Stepwise changes to a minibinder against NATD1

Target, protein NATD1 from Tetranychidae: MAYVRGTLRSLLEMPLKSAPPMVKLNLSTLSVHHDQDSNEFTISCGKGGDKAVLNYEYLANDLVELYHTEVPVTCRGQGVAKLLAQAAFQFVVDNNLRAKVTCTYLQRFLSKNPEREFLKHVVS

Starting design, a 92-residue minibinder: EEFRELLEELSKVRGKHLEETLRGPNGEPVTVRISLISNNRVRVYFREFNFAVKFSKDQAIEYFRELVALLFESREAAEELLERWKRRVAAQ

The starting design faced a set of target strands carrying the acidic residues E40, E57 and E65, along with N55, Y67, H68 and a nearby loop at S38. Binder R43 formed a salt bridge with target E40 and hydrogen bonds to N55, Y67 and the S38 backbone. Binder Y45 lay against target Y67 and H68, hydrogen bonding to the Y67 backbone. Binder R33 and R47 paired with target E65, whose charge was also close to that of binder E19, and binder K54 paired with target E40. Binder S35 and N50 hydrogen bonded to target E57 and H68, respectively, and binder I37 rested on target S38.

Nothing was measured: all structures and effects on binding here are model predictions. Each step changed the binder and was compared with the template, meaning the best design up to that point.

Step 1. F51K increased predicted affinity. In binder strand 4, the phenylalanine had only grazed target H68, while the lysine lay in light contact with both H68 and E70. The pose shifted, and binder R47 lost its salt bridge with target E65. A positive, flexible side chain plausibly suited the acidic E70 better than an aromatic ring, although no salt bridge was present there at this stage. This variant became the template.

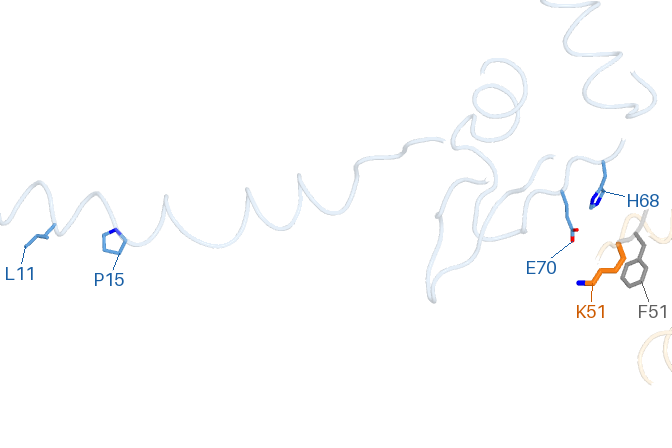
F51K beside target L11, P15, H68 and E70, with the old side chain in gray, the new one in orange and target residues in blue. Each close-up shows one of several predicted models, with close polar atoms joined by dashes; some don't hold up in repeat predictions, and the text doesn't count them.

Step 2. With S38T+R43Q, predicted affinity was far lower, and the model could not place the binder reliably. Binder S38, in strand 2, had made no stable contact, whereas R43, in strand 3, had tied together target S38, E40, N55 and Y67. Glutamine is shorter than arginine and uncharged, so losing that network was the likelier cause, but the changes were not tested separately. Neither was kept.

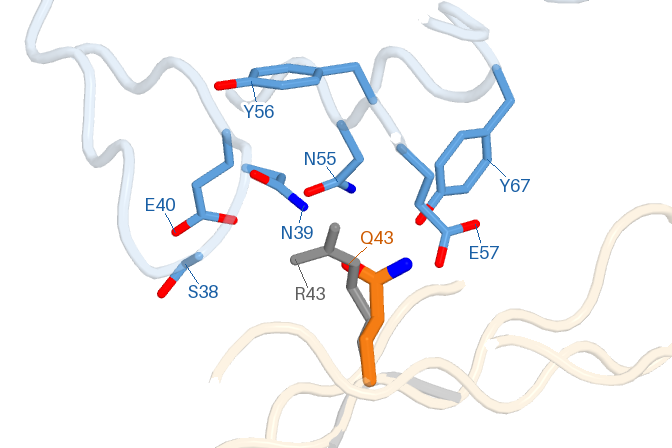
R43Q overlaid on the template's pose, with target S38, E40, N55 and Y67 among the residues shown.

Step 3. R33N had a strongly negative predicted effect. In the template, this strand 2 arginine formed salt bridges with target E57 and E65; with asparagine, no dependable pose emerged. Because it was the only change, the result pointed directly at position 33, which appeared to need length and positive charge to engage the glutamates. R33 stayed.

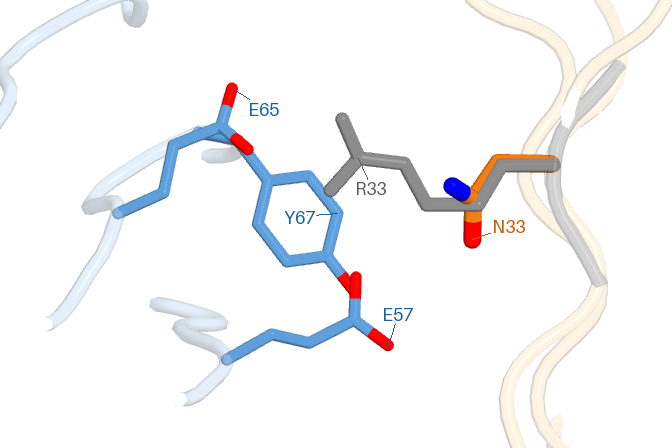
R33N superimposed on the template's pose near target E57, E65 and Y67.

Step 4. R41P+K51L sharply decreased predicted affinity and left the binding mode uncertain. Binder R41, in strand 3, had hydrogen bonded to target S38, and K51 had sat lightly against target H68 and E70. Proline removes a backbone NH and can distort a strand, while leucine offers no charge to E70. Either could have contributed, and the template was unchanged.

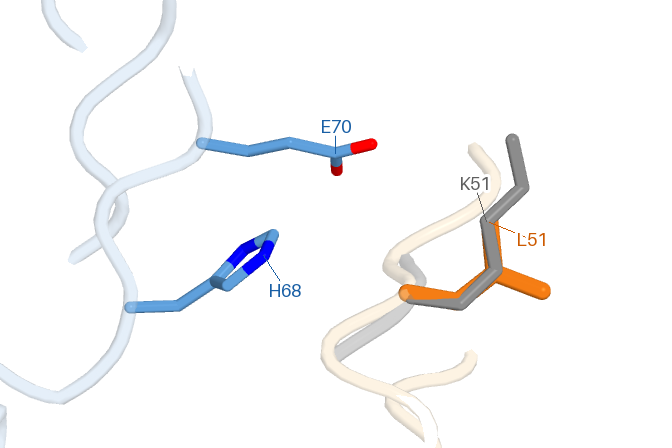
K51L placed on the template's pose beside target H68 and E70.

Step 5. For Y45L+A52N, predicted affinity was much lower, with no reliable placement on the target. The ring of binder Y45, in strand 3, had covered target Y67 and H68, and A52, in strand 4, had just reached target N55, H68 and E70. Leucine probably could not reproduce the flat aromatic surface, and asparagine may have crowded the space beside it. Both changes were dropped.

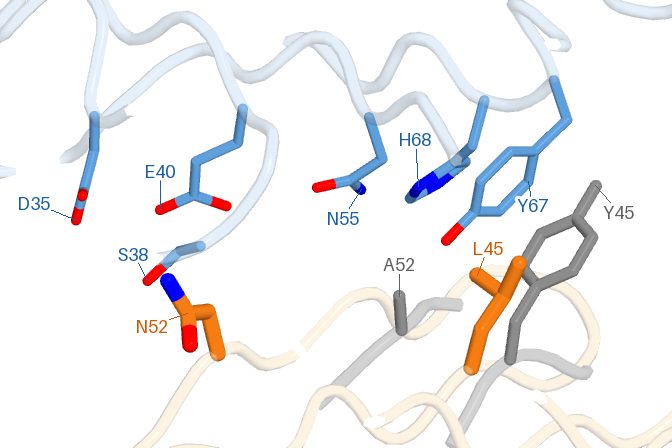
Y45L+A52N overlaid on the template's pose, with target N55, Y67 and H68 among the surrounding residues.

Step 6. The predicted effect of I37L+S38L was positive. In strand 2, binder L37 rested on target S38 as the isoleucine had. Binder L38, unlike the serine, leaned on target D37 and formed a backbone-to-backbone hydrogen bond with it, while binder N50 lost its hydrogen bond to target H68. That new main-chain bond needed no particular side-chain group, so the leucines may have helped by settling the strand against the target loop. The pair entered the template together.

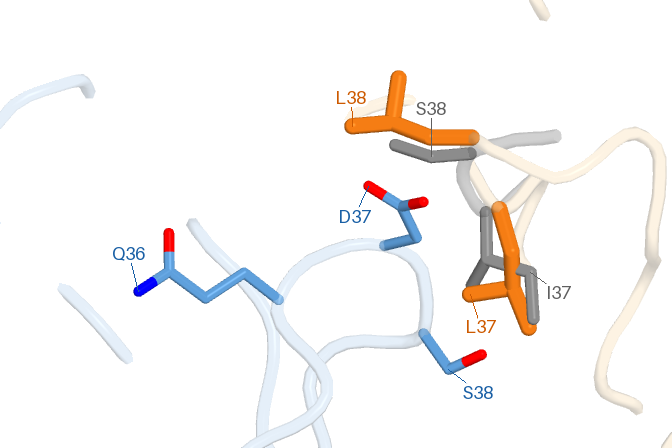
I37L+S38L next to target Q36, D37 and S38.

Step 7. H17R+L37Y+A52Q decreased predicted affinity by a wide margin. In strand 1, binder H17 had lain on target E57; the arginine instead reached L59 and the Y58 backbone. Binder Y37 spread across target S38, N39 and E57, hydrogen bonding to the last, and binder Q52 bonded to target N55 and Y67 and touched H68. Binder R47 and N50 also recovered their original contacts. Against this, binder R33 lost its salt bridge with target E57, and target D37 lost both the backbone bond from binder L38 and contact with binder N39. The larger side chains may have pushed the binder off that loop, at a cost the new contacts did not repay. None was kept.

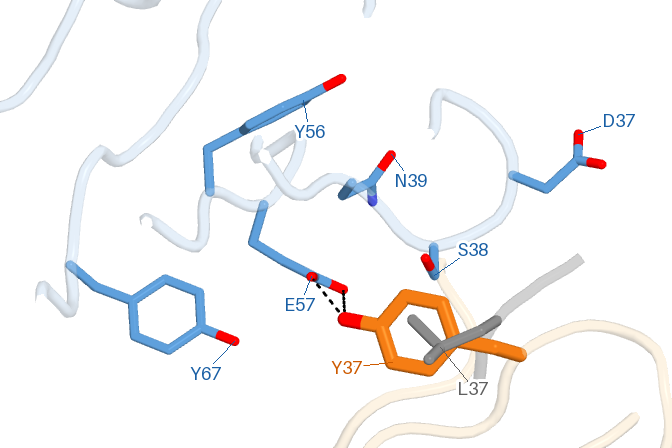
L37Y with nearby target residues including D37, S38, N39 and E57.

Step 8. Predicted affinity fell steeply with R33I+L38F+R43M+K54A, and no trustworthy pose remained. Binder R33 had paired with target E57 and E65, and binder R43 and K54, the latter in strand 4, with target E40. All became nonpolar, while the leucine against target D37 became bulkier. Removing so much positive charge opposite an acidic surface was a likely cause, consistent with step 3. The template stood.

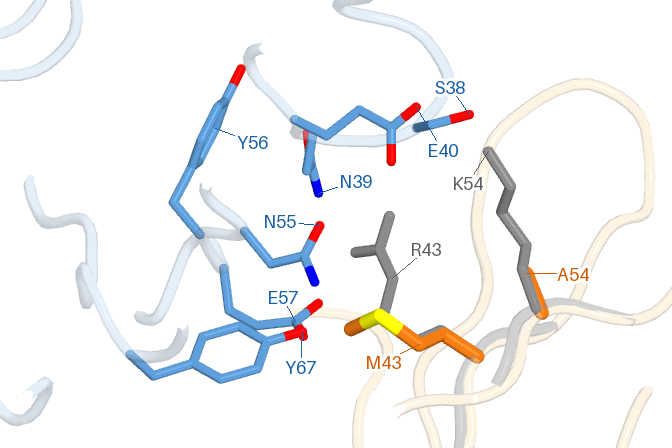
R43M+K54A laid over the template's pose near target E40, N55 and Y67.

Step 9. V68F lowered predicted affinity. Neither side chain at this position in binder helix 2 made a lasting contact with the target, yet the pose shifted. The larger ring may have disturbed packing within the binder, but the contacts did not explain the result. V68 was retained.

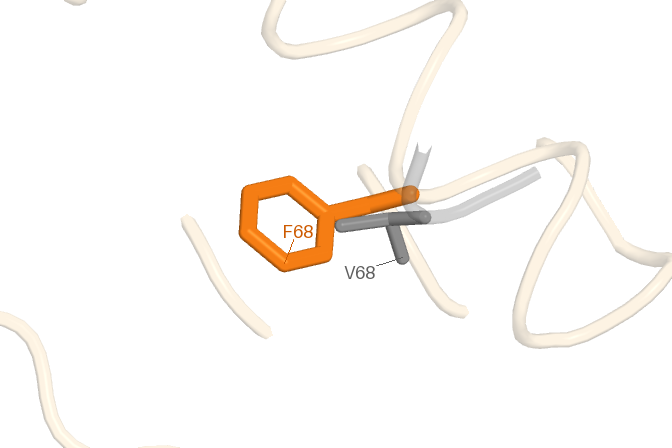
V68F with the old binder superimposed on the new pose and no target residue near enough to show.

Step 10. G15Y+L38V+R43W+Y45W had a large negative predicted effect, and the binder's position was unresolved. Binder G15, in a loop, had skimmed target E57 and Y58, and L38 had held target D37. Tryptophan at 43 could not replace the salt bridge to target E40, and at 45 it may have been too broad for the spot on target Y67 and H68. No single change could be blamed, and all were discarded.

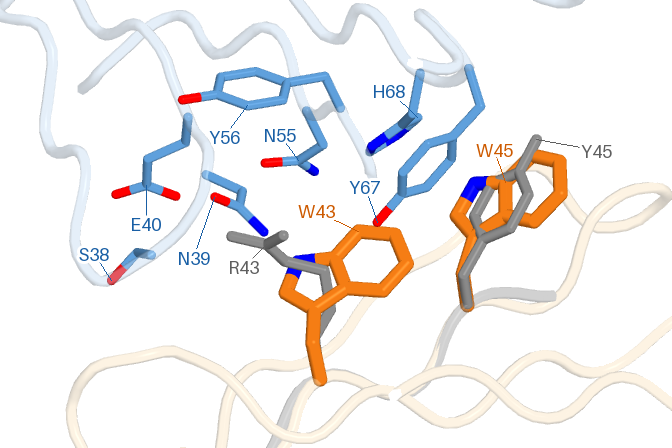
R43W+Y45W overlaid on the template's pose among target residues including E40, N55, Y67 and H68.

Step 11. After R33E+S35R+L38H+A52Y, predicted affinity was far lower and the pose was undetermined. R33E put a negative charge where the arginine had met target E57 and E65, making repulsion likely. The variant also replaced binder S35, which had hydrogen bonded to target E57, the leucine at target D37, and the small alanine beside target N55, H68 and E70. The new arginine at 35 did not rescue the combination, and the template remained.

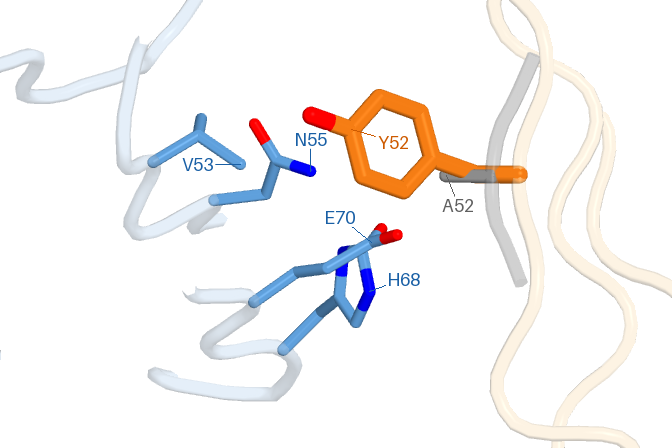
A52Y placed on the template's pose near target V53, N55, H68 and E70.

Step 12. L37I+L38Y+K51M+A52R greatly decreased predicted affinity, again without a credible pose. In this template, binder K51 formed a salt bridge with target E70, which methionine could not make. Arginine at 52 supplied a charge nearby but may have been too large for the alanine's place, and both leucines facing target D37 and S38 were replaced. Isoleucine at 37 had been tolerated in earlier designs, so the other changes were more suspect. None was carried forward.

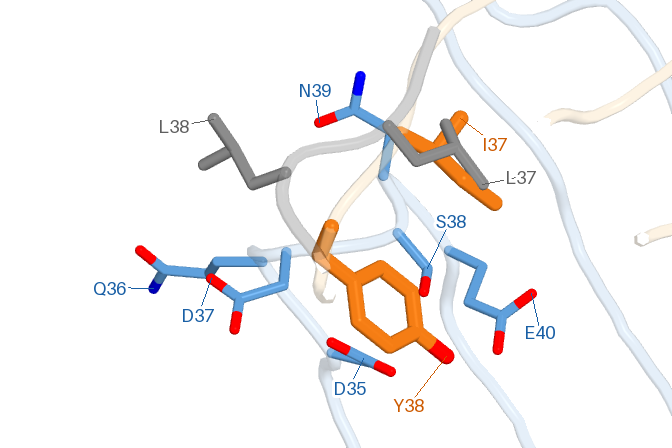
L37I+L38Y superimposed on the template's pose beside the target stretch from D35 to E40.

Step 13. With V30I+R41Q+L71F, predicted affinity was higher. Binder positions 30, in strand 2, and 71, in helix 2, had no persistent target contact before or after. R41 had none in this template either, and the glutamine only brushed target S38. The contacts offered little explanation, though the larger hydrophobic residues might have improved the binder's internal packing. All three changes joined the template.

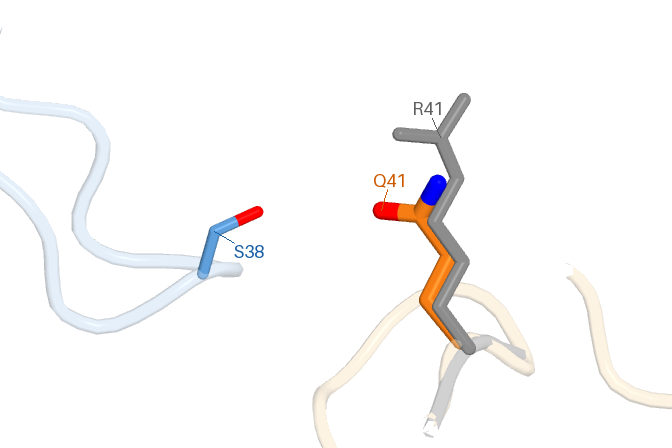
R41Q near target S38, with the old binder laid over the new pose.

Step 14. S11G left predicted affinity essentially unchanged. Neither serine nor glycine at this position in binder helix 1 engaged the target consistently, which fit the neutral result. The template kept S11.

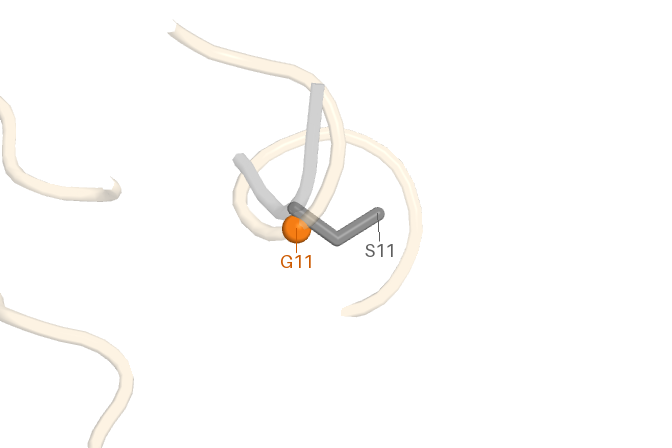
S11G, with no target residue within drawing distance.

Step 15. The predicted effect of V13L+F64Q was strongly negative. Neither binder position, 13 in a loop or 64 in helix 2, had a stable target contact in either design. The pose moved, bringing binder F46 and F49 onto target L12 and binder L70 onto target L8, both in a target helix. Replacing phenylalanine with polar glutamine may have weakened the binder's core, but the added contacts did not account for the decrease. The variant was set aside.

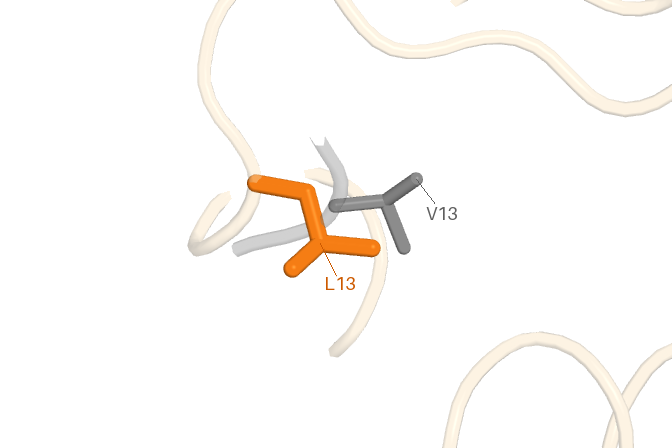
V13L with the old binder overlaid on the new pose and no target residue close enough to appear.

Step 16. L37F+F55N+E66T+L70A made predicted affinity much lower, and the model found no convincing pose. In the template, binder F55, in strand 4, lay on target L8 and L11. From helix 2, binder E66 rested on target L8, and L70 just reached target L12. Smaller or more polar replacements probably stripped the cover from these leucines, while phenylalanine at 37 put a ring beside target S38, as tyrosine had in step 7. The template was retained.

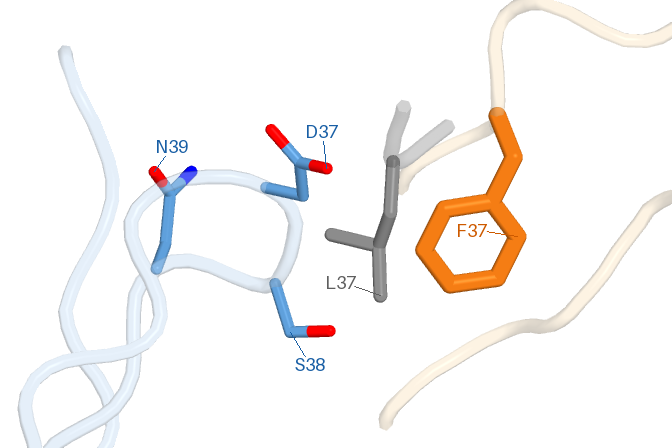
L37F laid over the template's pose next to target D37, S38 and N39.

Step 17. G15I+Q41R+F49K+D58E increased predicted affinity. Binder G15 had skimmed target E57 and Y58, and the isoleucine instead lightly touched target L59. Restoring R41 removed the slight contact with target S38. Binder positions 49, in a loop, and 58, in helix 2, had no lasting target contact before or after. A small hydrophobic contact or added positive charge near an acidic site might have helped, but the contacts did not settle the cause. This variant became the template.

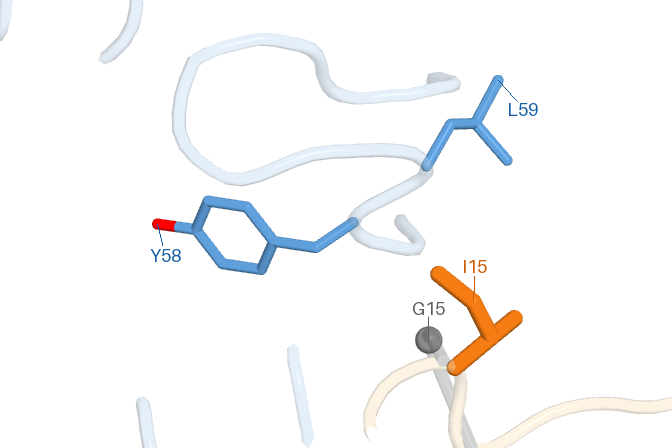
G15I beside target Y58 and L59.

The step 17 design was the best overall, with a confidently modelled interface and far higher predicted affinity than the start. It carried G15I+V30I+I37L+S38L+F49K+F51K+D58E+L71F, position 41 having returned to arginine.

Final design: EEFRELLEELSKVRIKHLEETLRGPNGEPITVRISLLLNNRVRVYFREKNKAVKFSKEQAIEYFRELVALFFESREAAEELLERWKRRVAAQ

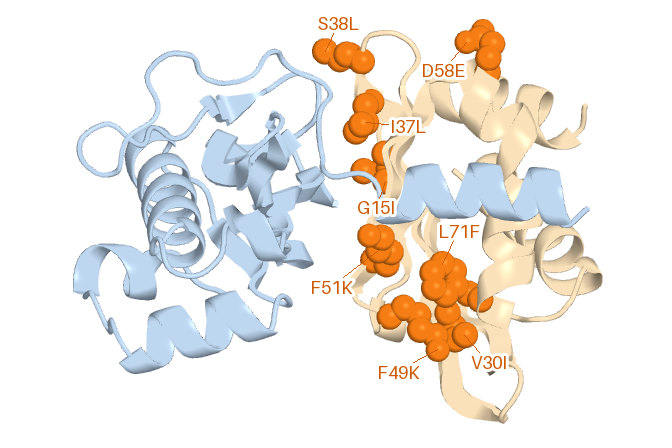
The whole final complex, with the target in pale blue, the binder in pale orange and side chains that differ from the start as orange spheres.

For this target, the predictions favor positive side chains opposite its glutamates: binder R33 and R47 at E65, R43 and K54 at E40, and K51 at E70. Positions 33 and 51 had the clearest support, since each was changed alone. Binder R43 also hydrogen bonded to target N55 and the S38 backbone. Around these charges, the favored design had Y45 on target Y67 and H68, H17 and a small polar S35 at target E57, and leucines at 37 and 38 against the target's D37–S38 loop, held by a backbone hydrogen bond.

The predictions also favor hydrophobic cover for the target helix. In the final design, binder V53, F55, Y63, L67 and the side chains of K51 and E66 together covered target V4, T7, L8, L11 and L12. They argue against neutralizing or reversing the interface's positive charges and against bulk at binder position 68. Less certainly, because these changes came in groups, they disfavor aromatics at 37 or 38, replacing Y45, enlarging A52, trimming the residues on the target helix and making F64 polar. Additional contacts alone did not guarantee higher predicted affinity.